Reading a nanobody interface through its variants

The target is a penicillin-binding protein from Photorhabdus, possibly a single domain of it.

Target sequence: MPPLRVTFIPYNSLEDVDDVINNYINENPDVWDEPENNFGIITIIYNGDLTEHELENEVEGILEASVVVEPI

Starting nanobody, numbered sequentially along the chain: EVQLQASGGGFVQPGGSLRLSCAASGATGDVRQVGWFRQAPGKEREFVSAIKLSDNEKHYYADSVKGRFTISRDNSKNTVYLQMNSLRAEDTATYYCAWVLRDSDGPVQPYWGQGTQVTVSS

The two are predicted to dock like this:
Amino acid sequence: MPPLRVTFIPYNSLEDVDDVINNYINENPDVWDEPENNFGIITIIYNGDLTEHELENEVEGILEASVVVEPI
Amino acid sequence: EVQLQASGGGFVQPGGSLRLSCAASGATGDVRQVGWFRQAPGKEREFVSAIKLSDNEKHYYADSVKGRFTISRDNSKNTVYLQMNSLRAEDTATYYCAWVLRDSDGPVQPYWGQGTQVTVSS
């Protein structure tokens, strides 16, 4: 599967979202690249097997965030 | 080049209202999300509200502003608004808009506007 770029805007406090993301990434280090945080807008690369729609739904289910997924 | 102009800030008493505008110009063909953020002195920038632009447009709000603030966009889709009602002293901050979009063939990425000051005080 080609890599996917995930861009999201969390609508919880930034500290809570960073904790959830860091724990999720640490459990799946081969799948996720390092996130980039641009003043609360977060971009991260996904290298796993989920499709765009599946990944969008999974991330929205884990995070309270507005999520966009695109192929690279 | 994408350029963003945030405006509409000002001085208002508690309980008052303001409407912020964020106008985008330049190459804005593939807009995915638009957000409002704010930063009070000595604090980090925090989320206020966002629109996700998809087949079924979705609106998001920080818990601290739900029921008081409303995000919207105009019919031209080049301007996003933040209607702020029932303002409180803790809403005092510089407000920034960000547009998450693809400019030409590049990646989807955020672009930030200049801030507009909102001051809520007796």
């Amino acid at each position: 599967m080609p890599p996917l770029r995930v861009t999201f805007i969390p609508y919880n406090s930034l500290e809570d979202v960073d904790d959830v993301i860091n724990n999720y990434i640490n459990e799946n280090p081969d799948v996720w690249d390092e996130p980039e945080n641009n003043f609360g807008i977060i971009t991260i690369i996904y290298n796993g097997d989920l499709t765009e729609h599946e990944l969008e739904n999974e991330v929205e289910g884990i995070l309270e965030a507005s999520v966009v997924v695109e192929p690279i | 080049e994408v350029q963003l102009q945030a405006s509409g800030g000002g001085f208002v008493q508690p309980g008052g209202s303001l409407r912020l505008s964020c106008a985008a110009s330049g190459a804005t063909g593939d807009v995915r999300q638009v957000g409002w953020f704010r930063q009070a002195p000595g604090k980090e920038r925090e989320f206020v509200s966002a629109i996700k632009l998809s087949d079924n447009e979705k609106h998001y709000y920080a818990d601290s502003v739900k029921g008081r603030f409303t995000i919207s966009r105009d019919n031209s889709k080049n301007t996003v608004y933040l209607q702020m009602n029932s303002l409180r002293a803790e809403d005092t901050a510089t407000y920034y808009c960000a547009w998450v979009l693809r400019d030409s063939d590049g990646p989807v990425q955020p672009y930030w506007g200049q801030g507009t000051q909102v001051t809520v005080s007796s």

Every structure and binding outcome here comes from a model, and none has been measured.

Would you expect Arg32Gln/Ala50Ser/Lys52Tyr to help this binder engage the target? Arg32 rests against target Val68, and Ala50 grazes target Ile9. Lys52 forms salt bridges with the target's helical Glu56 and Glu60 and hydrogen-bonds to its Val67 backbone. No, the prediction is far weaker engagement, with no reliable pose. Tyrosine cannot replace those salt bridges, a plausible cause, though the swaps cannot be judged separately. The starting design remains the parent sequence, the best so far and the basis for each new variant.

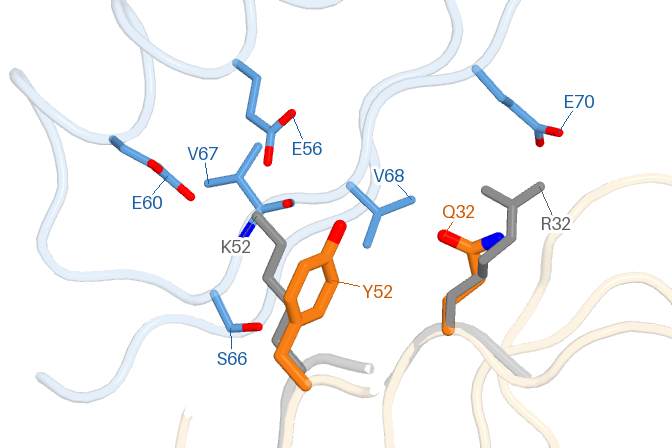
Lys52Tyr and Arg32Gln are overlaid on the parent's pose near target Glu56, Glu60 and Val68, with old side chains gray, new ones orange and target residues blue. Only one of the repeated predictions is pictured each time, with dashes for its possible hydrogen bonds; the text counts only contacts that most of the models share.

Before Arg32Phe/Ala50Leu/Val108Lys goes on an order sheet, tell me: does it hurt binding? Arg32 and Ala50 meet target Val68 and Ile9, while Val108, in CDR3, lies against target Glu70 and hydrogen-bonds to it through its own backbone. Yes, predicted binding suffers badly, and the model finds no convincing arrangement. Lysine might seem a natural partner for Glu70, but the target's Arg5 is also nearby and could repel it.

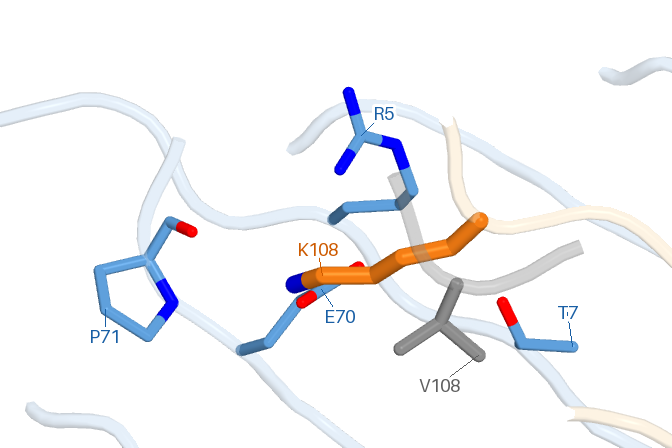
Val108Lys is overlaid on the parent's pose beside target Arg5, Thr7 and Glu70.

Does Ala50Phe/Asp103Leu/Val108Thr leave affinity intact? Ala50 only skims target Ile9, Asp103 has no lasting partner, and Val108 sits against target Glu70. Predicted affinity actually increases, and this variant becomes the parent sequence. Phe50 packs against Ile9, Thr108 hydrogen-bonds to Glu70, and Leu103 stays free of the target. Binder Arg32 takes over a salt bridge to Glu70 from binder Arg102, and binder Lys52 now touches target Val68. The ring probably fills space that alanine left empty, while threonine offers a hydroxyl in a valine-like shape.

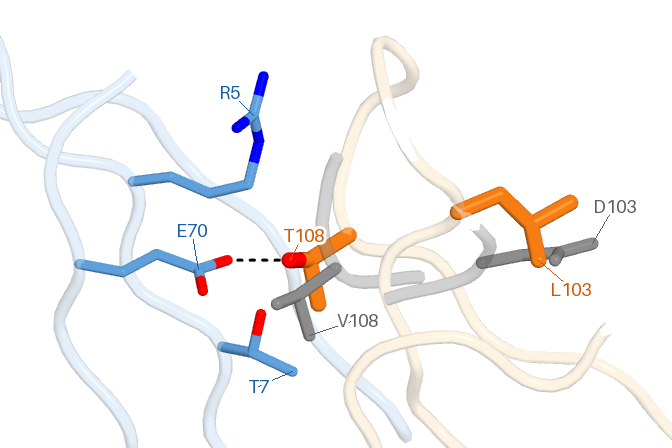
Val108Thr and Asp103Leu are shown with target Arg5, Thr7 and Glu70.

Does Asp30Ile/Leu101Ile/Pro107Glu undermine what the parent sequence does well? Asp30 and Leu101 make no steady contact, and Pro107 just brushes target Arg5. No, the model says it builds on it, so these swaps are carried forward. Glu107 forms a salt bridge with Arg5, the binder's Gly106 backbone hydrogen-bonds to that arginine, and binder Arg102 regains its bridge to target Glu70. Neither isoleucine settles against the target, which makes the new charge pair the likeliest contributor.

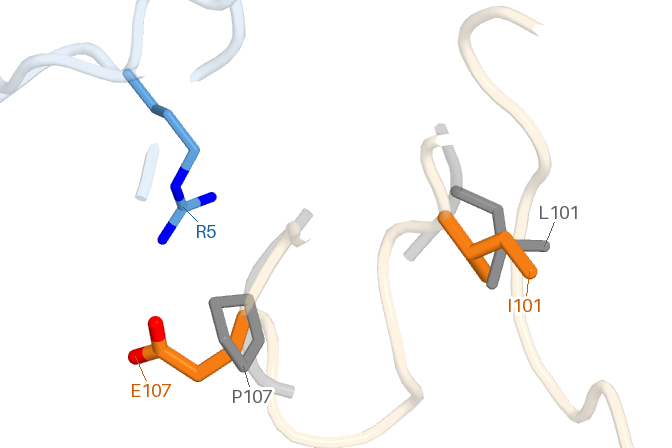
Pro107Glu and Leu101Ile are shown with target Arg5.

Could you check whether Lys52Arg/Gly106Pro/Glu107Asp gives the target a stronger partner? Lys52 pairs with target Glu56 and contacts Val67 and Val68 there, while Gly106 and Glu107 both hold target Arg5. No, the predicted partner is much weaker and has no dependable pose. Every charge is preserved, so geometry is the suspect: arginine is bulkier than lysine, aspartate is shorter than glutamate, and proline restricts a backbone that glycine left flexible.

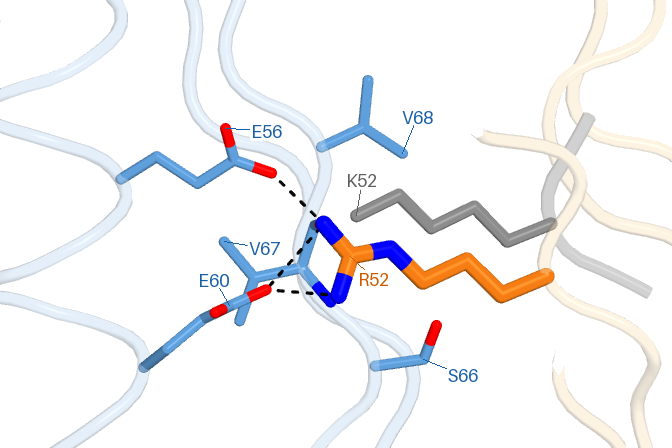
Lys52Arg is shown with target Glu56, Glu60, Val67 and Val68.

Does Phe50Trp/Val100Asp/Arg102Leu strengthen binding? Phe50 covers target Ile9 and Val100 meets target Ile41. Arg102 bridges to target Glu70 and hydrogen-bonds to the target's Pro71 backbone, despite lying near its positive Arg5. No, computed binding gets far weaker, and the complex cannot be placed with confidence. Aspartate would put a charge against a hydrophobic side chain, leucine cannot make arginine's polar bonds, and tryptophan may be too large.

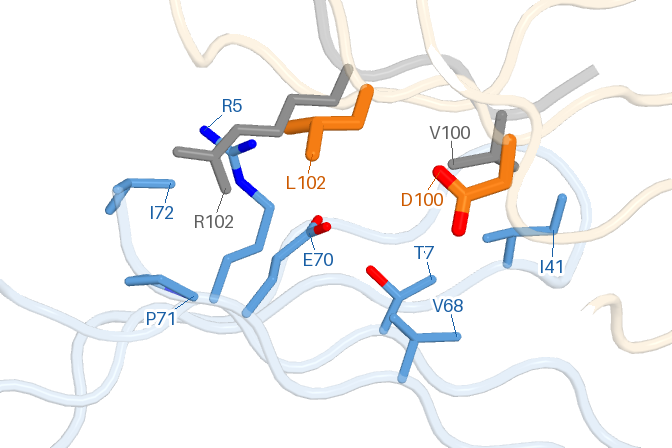
Arg102Leu and Val100Asp are shown with target Arg5, Ile41, Glu70 and Pro71.

Would you expect Arg32Asp/Ala98Leu/Val100Ile to improve engagement? Arg32 touches target Val68 and pairs with target Glu70. Val100 leans on target Ile41, which Ala98 scarcely reaches. No, it should hinder engagement severely, and no trustworthy pose emerges. Reversing the charge at position 32 probably turns attraction to Glu70 into repulsion, and the larger side chains may crowd Ile41.

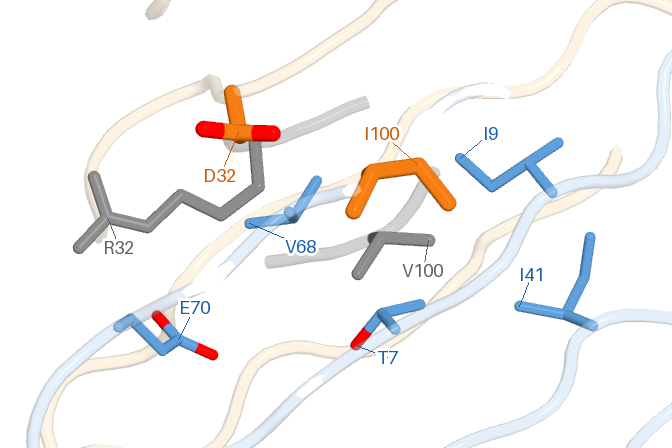
Val100Ile and Arg32Asp are shown with target Ile41, Val68 and Glu70.

Would Arg32Leu/Thr108Pro/Pro110Glu hurt binding if we ordered it? Arg32 holds target Val68 and Glu70, Thr108 now hydrogen-bonds to target Arg5 as well as Glu70, and Pro110 nestles against target Asn38 and Ile41. Yes, predicted binding falls sharply, leaving the pose unresolved. Leucine and proline lack the polar groups that served Glu70, and glutamate is probably a poor neighbour for Ile41.

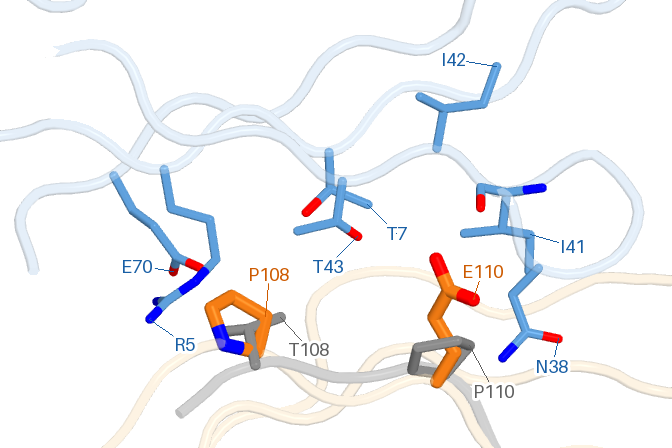
Pro110Glu and Thr108Pro are overlaid on the parent's pose near target Arg5, Asn38, Ile41 and Glu70.

Is affinity left intact by Leu53Val/Asn56Asp/Pro110Ile? Leu53 and Asn56, in CDR2, have no persistent target contact, while Pro110 lies against target Asn38 and Ile41. Affinity actually rises in the prediction, and this is the new parent sequence. Ile110 keeps proline's partners, and Val53 and Asp56 make no steady contact either. Isoleucine may fit the surface more snugly, but the contacts do not explain the gain.

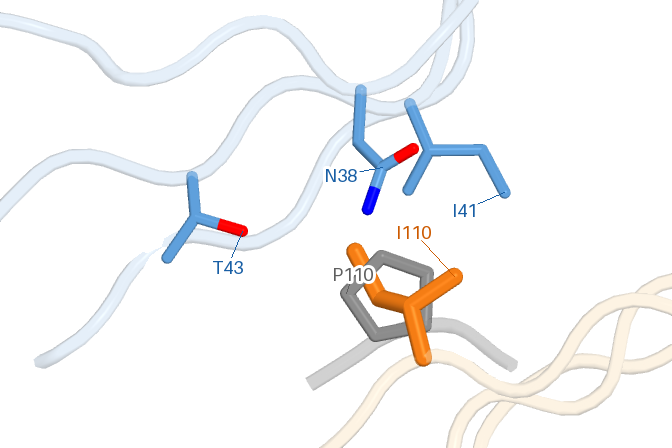
Pro110Ile is shown with target Asn38, Ile41 and Thr43.

Does Phe50Ala/Thr108Val/Ile110Pro undermine the parent sequence? It restores the starting residues where Phe50 meets target Ile9, Thr108 bonds to target Arg5 and Glu70, and Ile110 touches target Asn38 and Ile41. Yes, predicted binding is weaker. Ala50 falls short of Ile9, Val108 touches Arg5 without hydrogen bonds, and binder Glu107 loses its salt bridge, although Pro110 keeps the same partners. The reverted residues seem to matter as a group, and threonine may help organize the loop around Arg5.

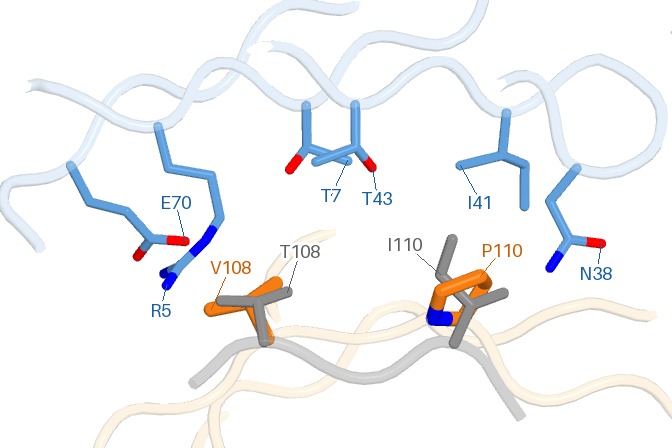
Thr108Val and Ile110Pro are shown with target Arg5, Asn38, Ile41 and Glu70.

Can you tell whether Gln33Thr/Arg102Tyr/Thr108Trp makes a stronger partner for the target? Gln33, in CDR1, lies against target Ile9 and Val68 and hydrogen-bonds to both the side chain and backbone of target Ser66. Arg102 and Thr108 share target Glu70. No, the model gives a far weaker partner with no credible pose. Threonine may be too short to reach Ser66, and the large rings probably disrupt the polar network around Glu70.

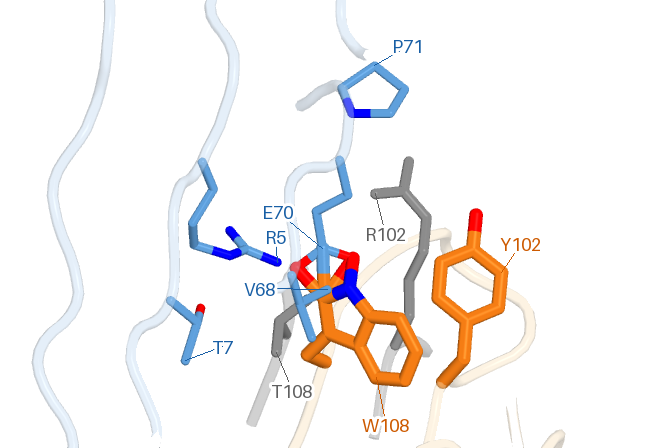
Thr108Trp and Arg102Tyr are shown with target Arg5, Glu70 and Pro71.

Is binding strengthened by Gln33Trp/Val100Thr/Arg102Ser? Gln33 bonds to target Ser66, Val100 contacts target Ile41, and Arg102 reaches target Glu70 and Pro71. No, predicted binding weakens greatly, and the binder's placement is uncertain. Tryptophan may not fit where glutamine did, and serine cannot form a salt bridge. Threonine's hydroxyl, useful beside charged residues, may be unwelcome next to Ile41.

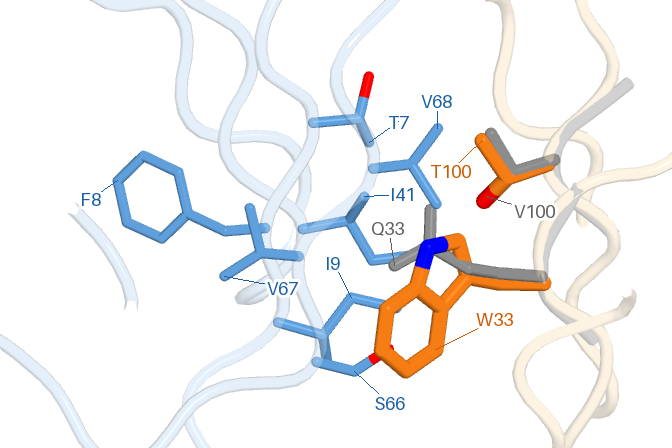
Gln33Trp and Val100Thr are overlaid on the parent's pose near target Ile9, Ile41, Ser66 and Val68.

Should Gln33Ile/Phe50Ala/Ile110Pro help the binder engage? Gln33 touches target Ile9, Val68 and Ser66, Phe50 shares Ile9, and Ile110 sits by target Asn38 and Ile41. No, engagement is predicted to be much poorer. Ile33 keeps the hydrophobic contacts but cannot bond to Ser66, Ala50 loses Ile9, and Pro110 retains its neighbours. Binder Lys52 also stops packing against target Val67 and Val68. The same swaps at 50 and 110 cost less alongside Thr108Val, which suggests that replacing Gln33 adds real damage.

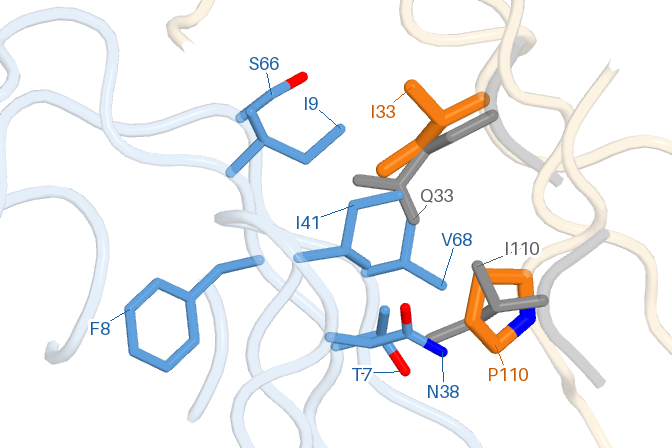
Gln33Ile and Ile110Pro are shown with target Ile9, Asn38, Ile41, Ser66 and Val68.

Before ordering Arg32Phe/Gln33Glu/Phe50Ala, would you say it hurts binding? Arg32 pairs with target Glu70 beside target Val68, Gln33 bonds to target Ser66, and Phe50 presses on target Ile9. Yes, modelled binding suffers heavily. Phe32 keeps only Val68, and Ala50 loses Ile9. Glu33 still touches Ile9 and bonds to the Ser66 side chain, but gives up Val68 and the backbone bond. That last loss probably reflects a carboxylate's inability to donate a hydrogen bond as glutamine's amide can.

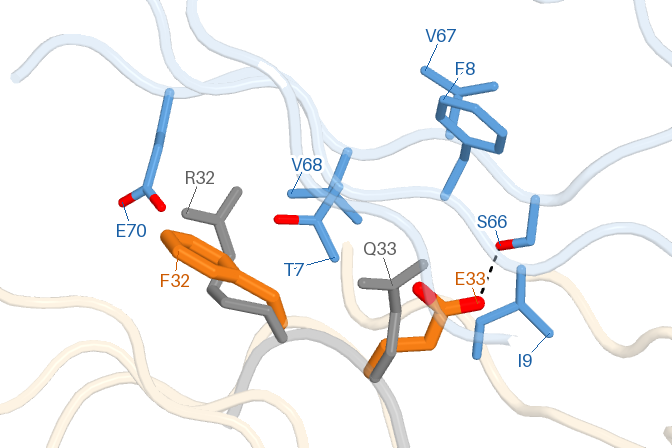
Gln33Glu and Arg32Phe are shown with target Ile9, Ser66, Val68 and Glu70.

Does affinity survive Arg32Tyr/Gln33Met/Phe50Ala intact? The outgoing arginine holds target Val68 and Glu70, the glutamine bonds to target Ser66, and the phenylalanine covers target Ile9. No, predicted affinity drops, though less steeply than with the previous variant. Tyr32 keeps both partners but trades the salt bridge for a hydrogen bond. Met33 spreads over target Thr7, Ile9, Ser66 and Val68 without hydrogen bonds, and Ala50 hardly reaches Ile9. Tyrosine's hydroxyl and methionine's flexible packing may partly compensate for what is lost.

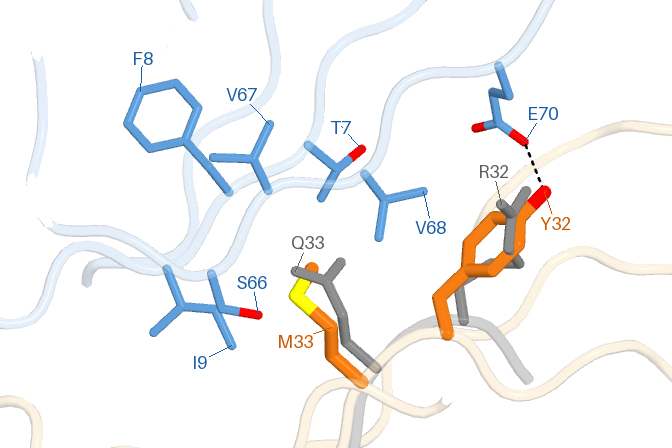
Gln33Met and Arg32Tyr are shown with target Thr7, Ile9, Ser66, Val68 and Glu70.

Does Arg32Val/Gln33Ile/Ile110Ser undercut what the parent sequence achieves? Arg32 and Gln33 make polar bonds to target Glu70 and Ser66, and Ile110 rests on target Asn38 and Ile41. Yes, the predicted loss is large, with no well-defined pose. The branched hydrocarbons cannot supply those bonds, and serine likely offers Ile41 too little nonpolar surface.

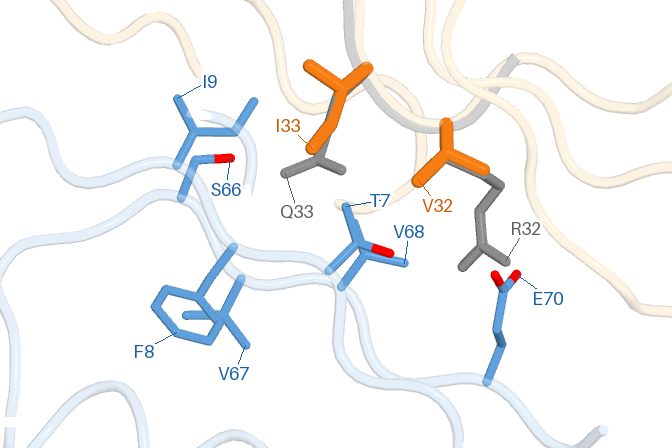
Gln33Ile and Arg32Val are overlaid on the parent's pose near target Ser66, Val68 and Glu70.

The best design overall is therefore the parent sequence carrying Ala50Phe/Asp103Leu/Val108Thr, Asp30Ile/Leu101Ile/Pro107Glu and Leu53Val/Asn56Asp/Pro110Ile. It is predicted to bind far better than the starting nanobody, through a confidently modelled interface.

Final sequence: EVQLQASGGGFVQPGGSLRLSCAASGATGIVRQVGWFRQAPGKEREFVSFIKVSDDEKHYYADSVKGRFTISRDNSKNTVYLQMNSLRAEDTATYYCAWVIRLSDGETQIYWGQGTQVTVSS

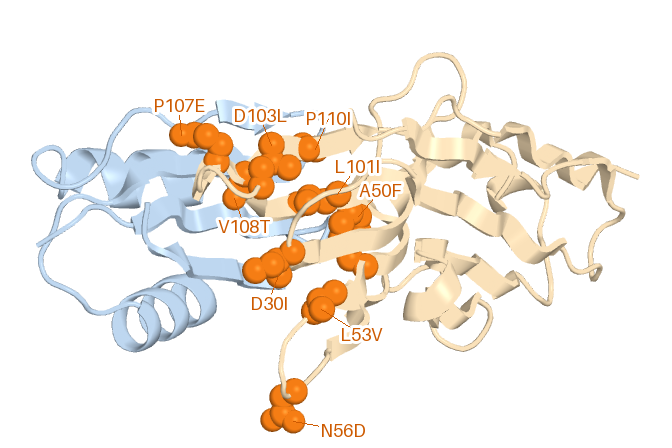
The whole final complex is shown with the target pale blue, the binder pale orange and side chains that differ from the start as orange spheres.

So what does this target want from a binder? The predictions favor hydrophobic cover for its strands: phenylalanine at binder position 50 against Ile9, and valine at 100 and isoleucine at 110 against Ile41. Binder framework residues Phe37, Arg45, Phe47, Tyr60 and Trp112, never varied here, extend that cover around the target's Ile9, Tyr11, Phe39 and Ile41.

They also favor well-matched polar partners: binder Lys52 for target Glu56 and Glu60, binder Arg32 and Arg102 for target Glu70, and binder Gly106 and Glu107 for target Arg5. The binder's Thr108 links that arginine and Glu70, while its Gln33 supplies an amide for target Ser66.

Since the swaps always came in groups, each individual preference is an inference. Taken together, the predictions argue against removing or reversing those charges, placing polar side chains against target Ile41, crowding the CDR3 contacts with large rings, and assuming that a residue of the same charge will fit the same space.